# Nanobody mutations against a YceI-like domain-containing protein

The target is the lipid/polyisoprenoid-binding YceI-like domain-containing protein from Pseudomonadota.

Target sequence, numbered sequentially: MSTLFPRPFLTLVGLTFVLSTAQAAPAFSAVEQGNYAVDPNHTQMVFSVLHLGFTNYTGFFSNASGTLALDPAQPAESRLSVSIPVGSILTPSTKLTEELKTSEWFDVAHYPKAEFVSSKITQTGTDTADIEGQFTLHGITQPLTLHARFIGAGQNPMNKTYTVGFQATGELKRSAYGIKTYVPMVADKVELSIAGAFEKAK

Starting nanobody, the first baseline, also numbered sequentially: DVQLVESGGGVVQPGGSLRLSCVASGYTVSSLIMGWYRQAPGKEREKVAHIFPDGSTDYADSAKGRFTISRDESKNTVYLQMNSLRPEDTAAYYCRATLSNLVEHYWGQGTLVTVSS

The two are predicted to dock like this:
Amino acid sequence: MSTLFPRPFLTLVGLTFVLSTAQAAPAFSAVEQGNYAVDPNHTQMVFSVLHLGFTNYTGFFSNASGTLALDPAQPAESRLSVSIPVGSILTPSTKLTEELKTSEWFDVAHYPKAEFVSSKITQTGTDTADIEGQFTLHGITQPLTLHARFIGAGQNPMNKTYTVGFQATGELKRSAYGIKTYVPMVADKVELSIAGAFEKAK
Amino acid sequence: DVQLVESGGGVVQPGGSLRLSCVASGYTVSSLIMGWYRQAPGKEREKVAHIFPDGSTDYADSAKGRFTISRDESKNTVYLQMNSLRPEDTAAYYCRATLSNLVEHYWGQGTLVTVSS
Repeated sequence: MSTLFPRPFLTLVGLTFVLSTAQAAPAFSAVEQGNYAVDPNHTQMVFSVLHLGFTNYTGFFSNASGTLALDPAQPAESRLSVSIPVGSILTPSTKLTEELKTSEWFDVAHYPKAEFVSSKITQTGTDTADIEGQFTLHGITQPLTLHARFIGAGQNPMNKTYTVGFQATGELKRSAYGIKTYVPMVADKVELSIAGAFEKAK
Repeated sequence: DVQLVESGGGVVQPGGSLRLSCVASGYTVSSLIMGWYRQAPGKEREKVAHIFPDGSTDYADSAKGRFTISRDESKNTVYLQMNSLRPEDTAAYYCRATLSNLVEHYWGQGTLVTVSS
């Protein structure tokens, strides 16, 4: 008479999670020094305004052009100049987009471009800097500071152009630029969120 | 739909006063951004004053201290009291209602104000 047997071995199949090390973006100090042009296809300016105290309303500007003279070893020697067609404005509402182009708002017929020219760049961290400059909007020039962070750099695989990318924030008061319609029910403070891509020229 | 009818325009001497009225229908004036605009011959239409749903107001620089926007909810009417009138205030004056979405505007037909000696 055979006896029953043996205890089944529980084979614990370990599920091994492979922790993939993400390729770190190159350090800002390793970015190529040189002259860069704005990539209008990957550069966007987002604005946000508090509407009636309830929600932030968001719009975009696009088709920016300009130049960046970049010195990663001496960031304070860098220079930025950007031009933005104000008629590139877009919001989720077609009616509001057209309203914003009128003389009560941006007055695009008389002031078709906004311009930013850096005056002082101060490194604030390993990958961060403050960019002080003069911003011209609606025919009025005011000081504006952008808080920039380096995102990454490398060869663009689609066109083989060395590209550098930044994210920036800032804020302004639209009344300082003569755009006062419905202040303060539509907030005076405008928050900016900027994605900037630059292609190396030579 | 909002319908707006202005009245109270006329001819007045410099230093005089007028009160413009705008009777609204379709919406309560306290639920709208109500405003007065003016257009002088050969010039673009310009803001004069707004009154917001919460009762707060704003004025063009040319109107501050001389003009007062107000409303009477019982008559569904918005007023522009114009004091110390000047020849440069000569214009057609238009009432405008705007919904809180900022994109739906309704205009009255206008009332003419002439300031001359």

Every structure and every statement about binding here is computed; nothing was measured.

1. The first candidate carries three CDR3 mutations: leucine in place of Thr98, glycine in place of Ser100 and leucine in place of Val103. Computed binding goes down, and the starting nanobody remains the baseline. Neither design has a pose reliable enough to show which target residues these positions meet, so the contacts cannot explain the result.

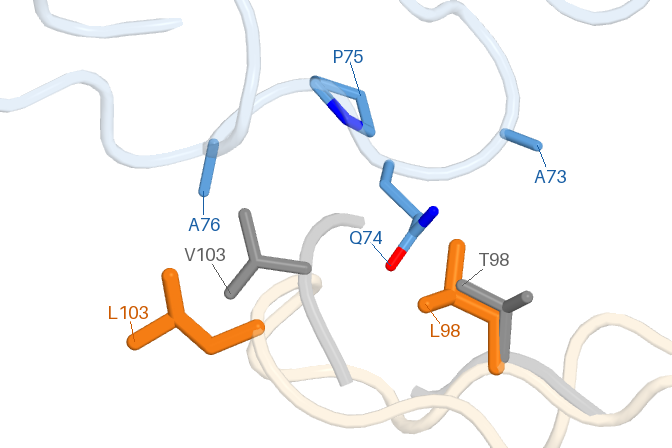
Close-up of leucine in place of Thr98 and of Val103, with the old binder laid onto the new pose: old side chains gray, new ones orange, and target residues Ala73, Gln74, Pro75 and Ala76 blue. Throughout, dashed lines are the polar contacts of just the one model drawn; the description keeps to bonds found in a majority of the models.

2. This candidate combines methionine in place of Ser56 in CDR2 with phenylalanine in place of Ser100 and glutamine in place of Asn101, both in CDR3. Predicted affinity increases, and the candidate becomes the new baseline. A readable pose now appears. Phe100 lies against target His51, Leu52, Tyr182 and Val186, Met56 covers target Pro184, and Gln101 has no lasting contact. The larger, less polar side chains at 56 and 100 probably suit this surface better than serine, though their effects are not separated.

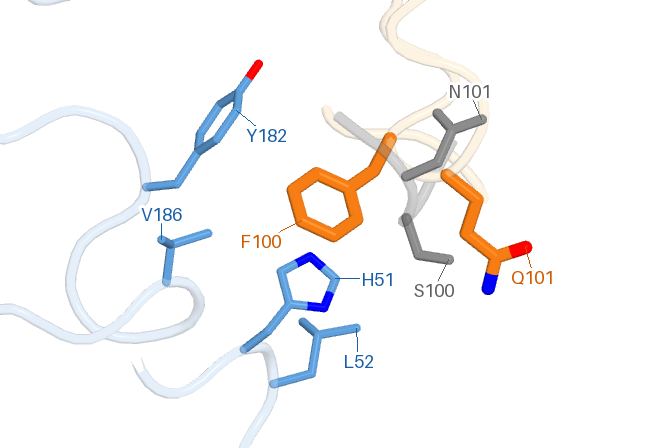
Close-up of phenylalanine in place of Ser100 and glutamine in place of Asn101, with target residues His51, Leu52, Tyr182 and Val186.

3. Valine in place of Ile33 in CDR1 is joined by isoleucine in place of Val103 and asparagine in place of His105 in CDR3. The candidate ranks far lower, and the baseline stays. There, Ile33 rests on target Tyr182, Val103 on target Lys95, Leu96 and Glu99, and His105 both hydrogen-bonds to and covers target Glu99. None of these contacts can be confirmed in the candidate. Asparagine lacks histidine's ring, which may matter beside Glu99, but three mutations changed together.

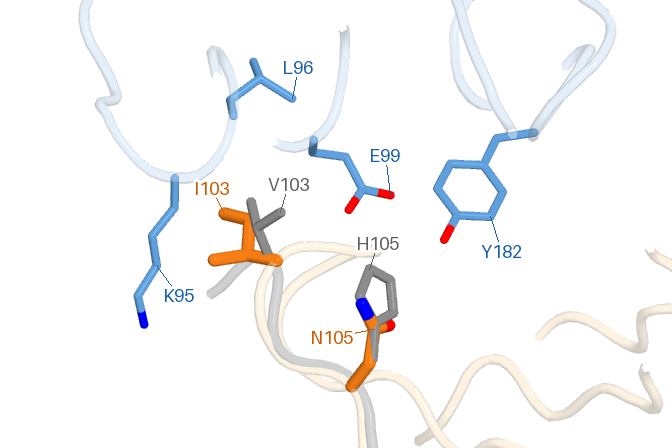
Close-up of isoleucine in place of Val103 and asparagine in place of His105, with the variant laid onto the earlier design's pose, beside target residues Lys95, Leu96, Glu99 and Tyr182.

4. Here the mutations are arginine in place of Ile33 in CDR1, valine in place of Phe52 in CDR2 and phenylalanine in place of Thr98 in CDR3. Together they are predicted to weaken binding severely, so the baseline is kept. In it, Ile33 sits on target Tyr182, Phe52 on target Tyr182 and Met185, and Thr98 only grazes Tyr182. The candidate has no dependable pose. A charged arginine is probably a poor substitute for apolar Ile33 against the tyrosine, but the other two mutations may share the blame.

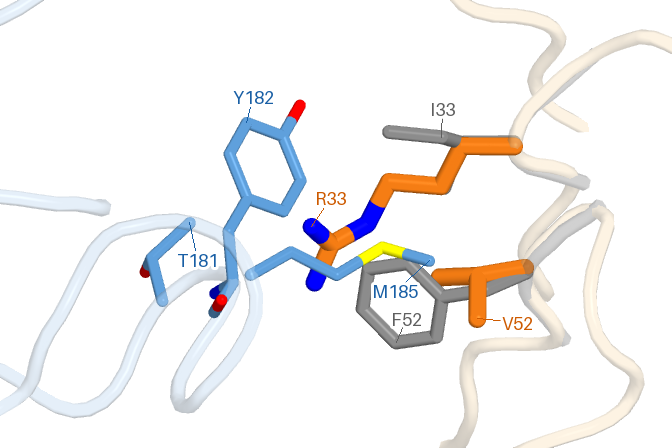
Close-up of arginine in place of Ile33 and valine in place of Phe52, with the variant laid onto the earlier design's pose, beside target residues Thr181, Tyr182 and Met185.

5. Two neighbors in CDR3 change: threonine replaces Leu102 and leucine replaces Val103. Computed binding drops sharply, leaving the baseline as it was. Leu102 had made only a marginal contact with target Lys95, while Val103 packed against target Lys95, Leu96 and Glu99. With no trustworthy pose for the candidate, the contacts do not show which mutation does the harm, or how.

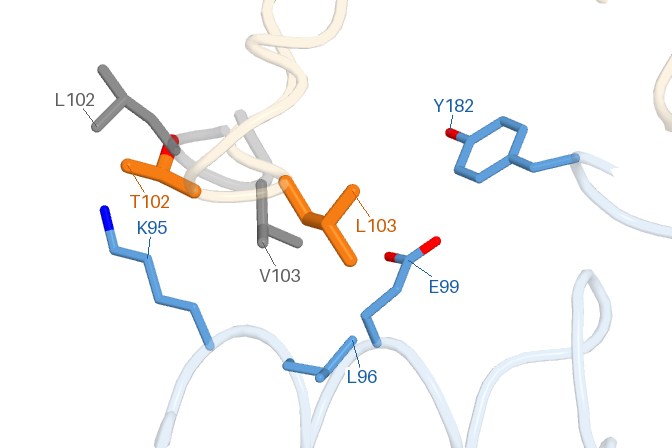
Close-up of threonine in place of Leu102 and leucine in place of Val103, with target residues Lys95, Leu96, Glu99 and Tyr182.

6. Asparagine in place of Asp54 in CDR2 accompanies glutamic acid in place of Leu102 in CDR3. The pair is predicted to strengthen binding and is carried forward as the new baseline. The contacts hardly change: residue 54 still brushes target Met185, and residue 102 still brushes target Lys95. An acid near that lysine may help through opposite charge, but the light contact leaves this uncertain.

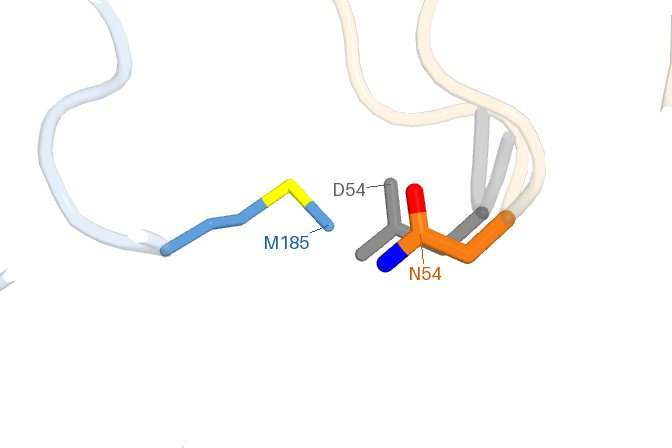
Close-up of asparagine in place of Asp54, with target residue Met185.

7. Glutamic acid in place of Phe52 is tried alongside aspartic acid in place of Asn54, both in CDR2, and leucine in place of Glu102 in CDR3. Predicted affinity is essentially unchanged, and the baseline is retained. Phe52 had packed on target Tyr182 and Met185; Glu52 makes only light contact with them and with target Val183. Meanwhile Ile33 gains contact with Met185 and His50 with Tyr182, which may offset that loss, even though binder Lys64 now lies near the like-charged target Lys180.

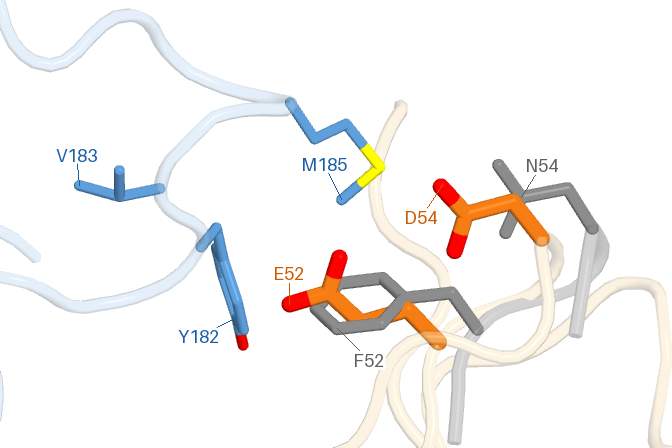
Close-up of glutamic acid in place of Phe52 and aspartic acid in place of Asn54, with target residues Tyr182, Val183 and Met185.

8. All three mutations fall in CDR3: serine in place of Arg96, glycine in place of Phe100 and phenylalanine in place of His105. The candidate ranks far below the baseline, which stands. Arg96 had formed a salt bridge with target Glu104, Phe100 had covered target His51, Leu52, Tyr182 and Val186, and His105 had hydrogen-bonded to target Glu99. No reliable pose remains. Serine cannot supply arginine's charge, nor glycine an aromatic surface, so either loss could contribute.

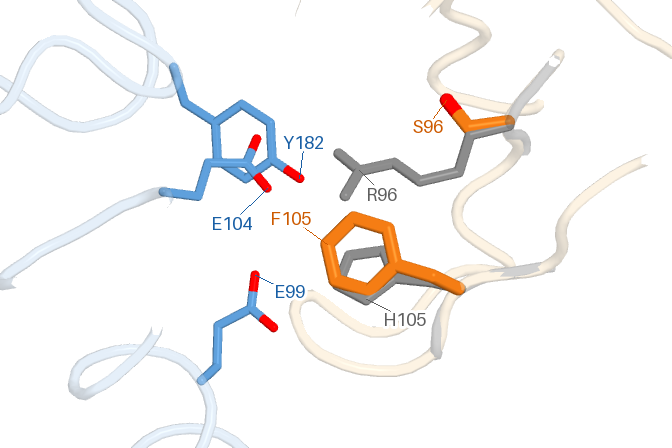
Close-up of serine in place of Arg96 and phenylalanine in place of His105, with the variant laid onto the earlier design's pose, beside target residues Glu99, Glu104 and Tyr182.

9. Threonine replaces Ser31 in CDR1, serine replaces Met56 in CDR2 and tyrosine replaces Val103 in CDR3. Computed binding stays about level, and the baseline does not change. Position 31 has no steady contact either way. Ser56 loses Met56's packing on target Pro184 and merely brushes Met185, while Tyr103 keeps target Lys95 and Leu96 but gives up Glu99. Tyrosine's size may let it hold most of this patch.

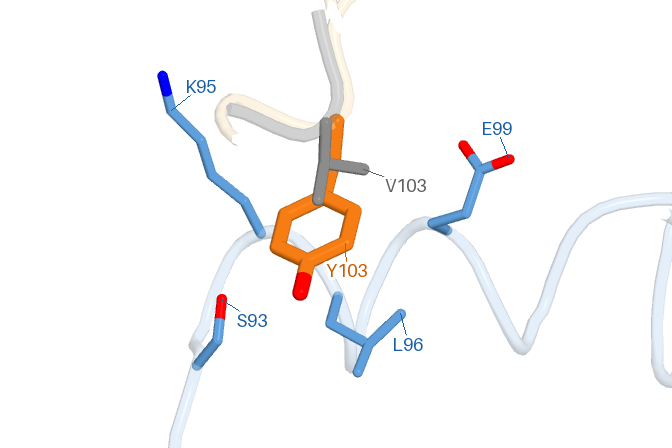
Close-up of tyrosine in place of Val103, with target residues Ser93, Lys95, Leu96 and Glu99.

10. This candidate has threonine in place of Ser31 in CDR1, with tryptophan in place of Phe52 and serine in place of Asp58 in CDR2. It ranks higher and becomes the new baseline. Trp52 keeps Phe52's contacts with target Tyr182 and Met185 and adds Leu52, plausibly because its aromatic surface is larger. Positions 31 and 58 lack steady contacts. Elsewhere, His50 packs on Tyr182 and Arg96 gains a hydrogen bond to it, whereas Phe100 leaves target His51 and binder Glu44 lies near like-charged target Asp107. The tryptophan was not tested alone.

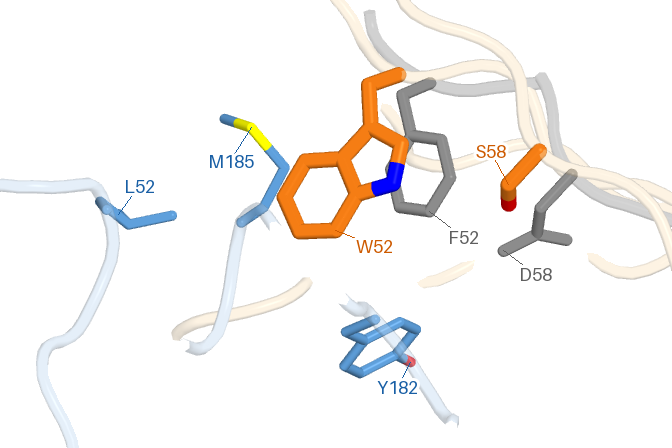
Close-up of tryptophan in place of Phe52 and serine in place of Asp58, with target residues Leu52, Tyr182 and Met185.

11. Arginine in place of Ile33 in CDR1 returns, now with phenylalanine in place of Trp52 in CDR2 and glutamine in place of Arg96 in CDR3. Predicted affinity decreases greatly, and the baseline holds. There, Ile33 and Trp52 both pack on target Tyr182, and Arg96 pairs with target Glu104. The candidate offers no usable pose. A charge arriving at 33 and one vanishing at 96 are both plausible causes.

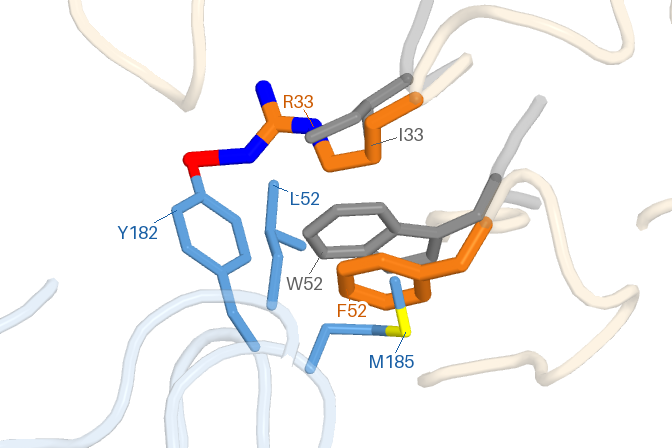
Close-up of arginine in place of Ile33 and phenylalanine in place of Trp52, with target residues Leu52, Tyr182 and Met185.

12. Leucine takes the place of Met56 in CDR2, and lysine the place of Arg96 in CDR3. Binding is predicted to weaken markedly, so the baseline remains. Leu56 keeps target Met185 but loses Pro184. Lys96 preserves the salt bridge with target Glu104 but not the hydrogen bond to target Tyr182. Positive charge alone may therefore be insufficient at 96, though the two mutations are not separated.

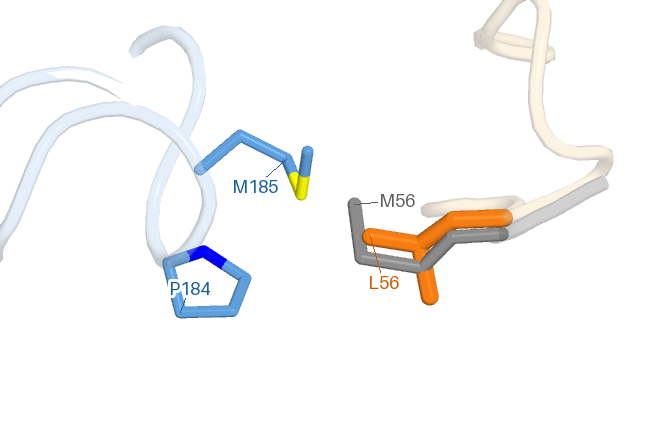
Close-up of leucine in place of Met56, with target residues Pro184 and Met185.

13. Glutamic acid in place of Trp52 in CDR2 is combined with isoleucine in place of Thr98 and proline in place of Glu104 in CDR3. The candidate ranks far lower, and the baseline is unchanged. Trp52 had packed on target Leu52, Tyr182 and Met185, and binder Glu104 had formed a salt bridge with target Lys95. Proline carries no charge to replace that bridge, a likely part of the loss, but the pose is too uncertain to apportion it.

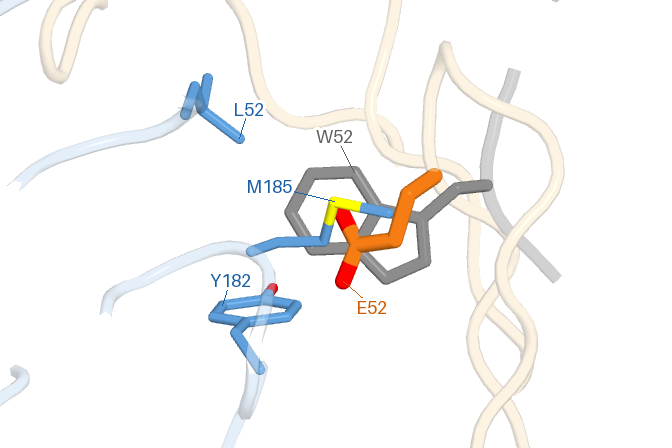
Close-up of glutamic acid in place of Trp52, with target residues Leu52, Tyr182 and Met185.

14. Phenylalanine in place of Trp52 and aspartic acid in place of Ser58, both in CDR2, join tyrosine in place of Phe100 in CDR3. Computed binding goes down, and the baseline stays. Phe52 gives up target Leu52. Tyr100 gains a hydrogen bond to target His51 but leaves Leu52 and Val186, while His50's packing and Arg96's hydrogen bond on Tyr182 also disappear. The gained polar contact probably does not repay the lost apolar ones.

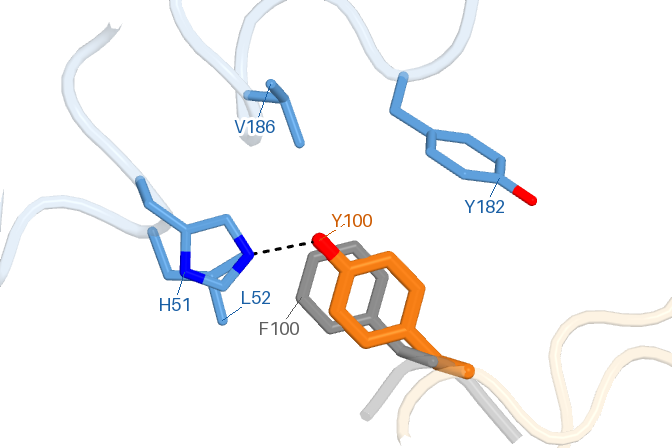
Close-up of tyrosine in place of Phe100, with target residues His51, Leu52, Tyr182 and Val186.

15. Three CDR3 positions change: alanine replaces Thr98, leucine replaces Gln101 and tyrosine replaces Val103. Together they are predicted to weaken binding heavily, and the baseline is kept. Thr98 and Gln101 had made only faint contacts, with target Tyr182 and Leu52 respectively, while Val103 packed on Lys95, Leu96 and Glu99. Because Tyr103 was tolerated in candidate 9, it is not an obvious culprit; without a dependable pose, the cause stays open.

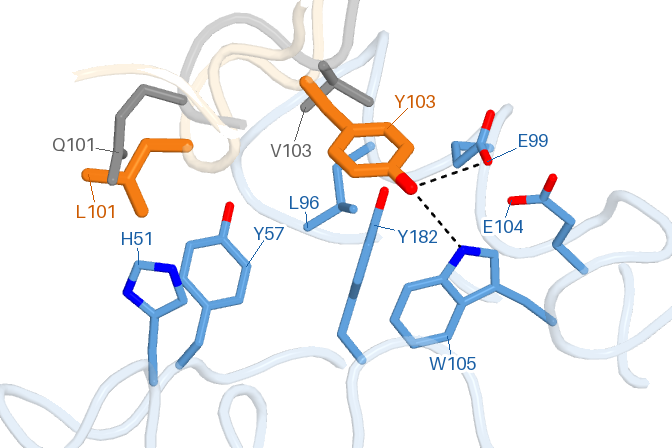
Close-up of leucine in place of Gln101 and tyrosine in place of Val103, with target residues His51, Tyr57, Leu96, Glu99, Glu104, Trp105 and Tyr182.

16. The last candidate puts leucine in place of Phe100, isoleucine in place of Val103 and lysine in place of Glu104, all in CDR3. Predicted affinity falls steeply, and the baseline stands. Leu100 keeps target Leu52 but loses Tyr182 and Val186, while Ile103 retains all of valine's contacts. Lys104 loses the salt bridge with target Lys95, as expected when like charges face each other. The damage thus seems to lie more with 100, 104 or both than with 103.

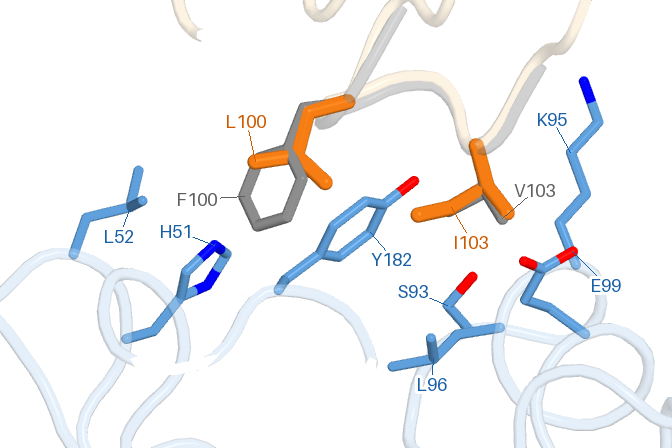
Close-up of leucine in place of Phe100 and isoleucine in place of Val103, with target residues His51, Leu52, Ser93, Lys95, Leu96, Glu99 and Tyr182.

The best design overall is candidate 10, predicted to bind far more strongly than the starting nanobody, with moderate confidence in its interface.

Final sequence: DVQLVESGGGVVQPGGSLRLSCVASGYTVSTLIMGWYRQAPGKEREKVAHIWPNGMTSYADSAKGRFTISRDESKNTVYLQMNSLRPEDTAAYYCRATLFQEVEHYWGQGTLVTVSS

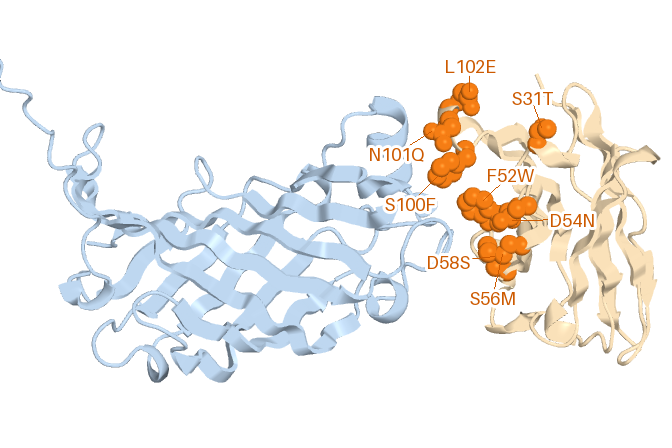
The whole final complex, with the target pale blue, the binder pale orange and the side chains that differ from the start shown as orange spheres.

## What this target favors in a binder

The predictions favor an aromatic and apolar patch over target Leu52, Tyr182, Pro184, Met185 and Val186. Position 100 favors phenylalanine; glycine, leucine and tyrosine all appear in lower-ranking candidates. Position 52 favors a large aromatic, with tryptophan in the best design, although glutamic acid was once tolerated. Ile33 is best left apolar, since both candidates with arginine there fare badly. Methionine suits position 56, but serine was tolerated in one combination.

Around this patch, charge matters. Arg96 faces target Glu104, and every replacement tried, even lysine, accompanies a large loss. Binder Glu104 faces target Lys95, where proline or lysine is best avoided. His105 pairs with target Glu99, and neither asparagine nor phenylalanine proved a good substitute in combination. Val103 covers Lys95, Leu96 and Glu99; tyrosine can hold most of that contact, but its effect depends on the accompanying mutations.

Most of these mutations were tested in groups, so each preference is a modelled tendency, not an isolated effect.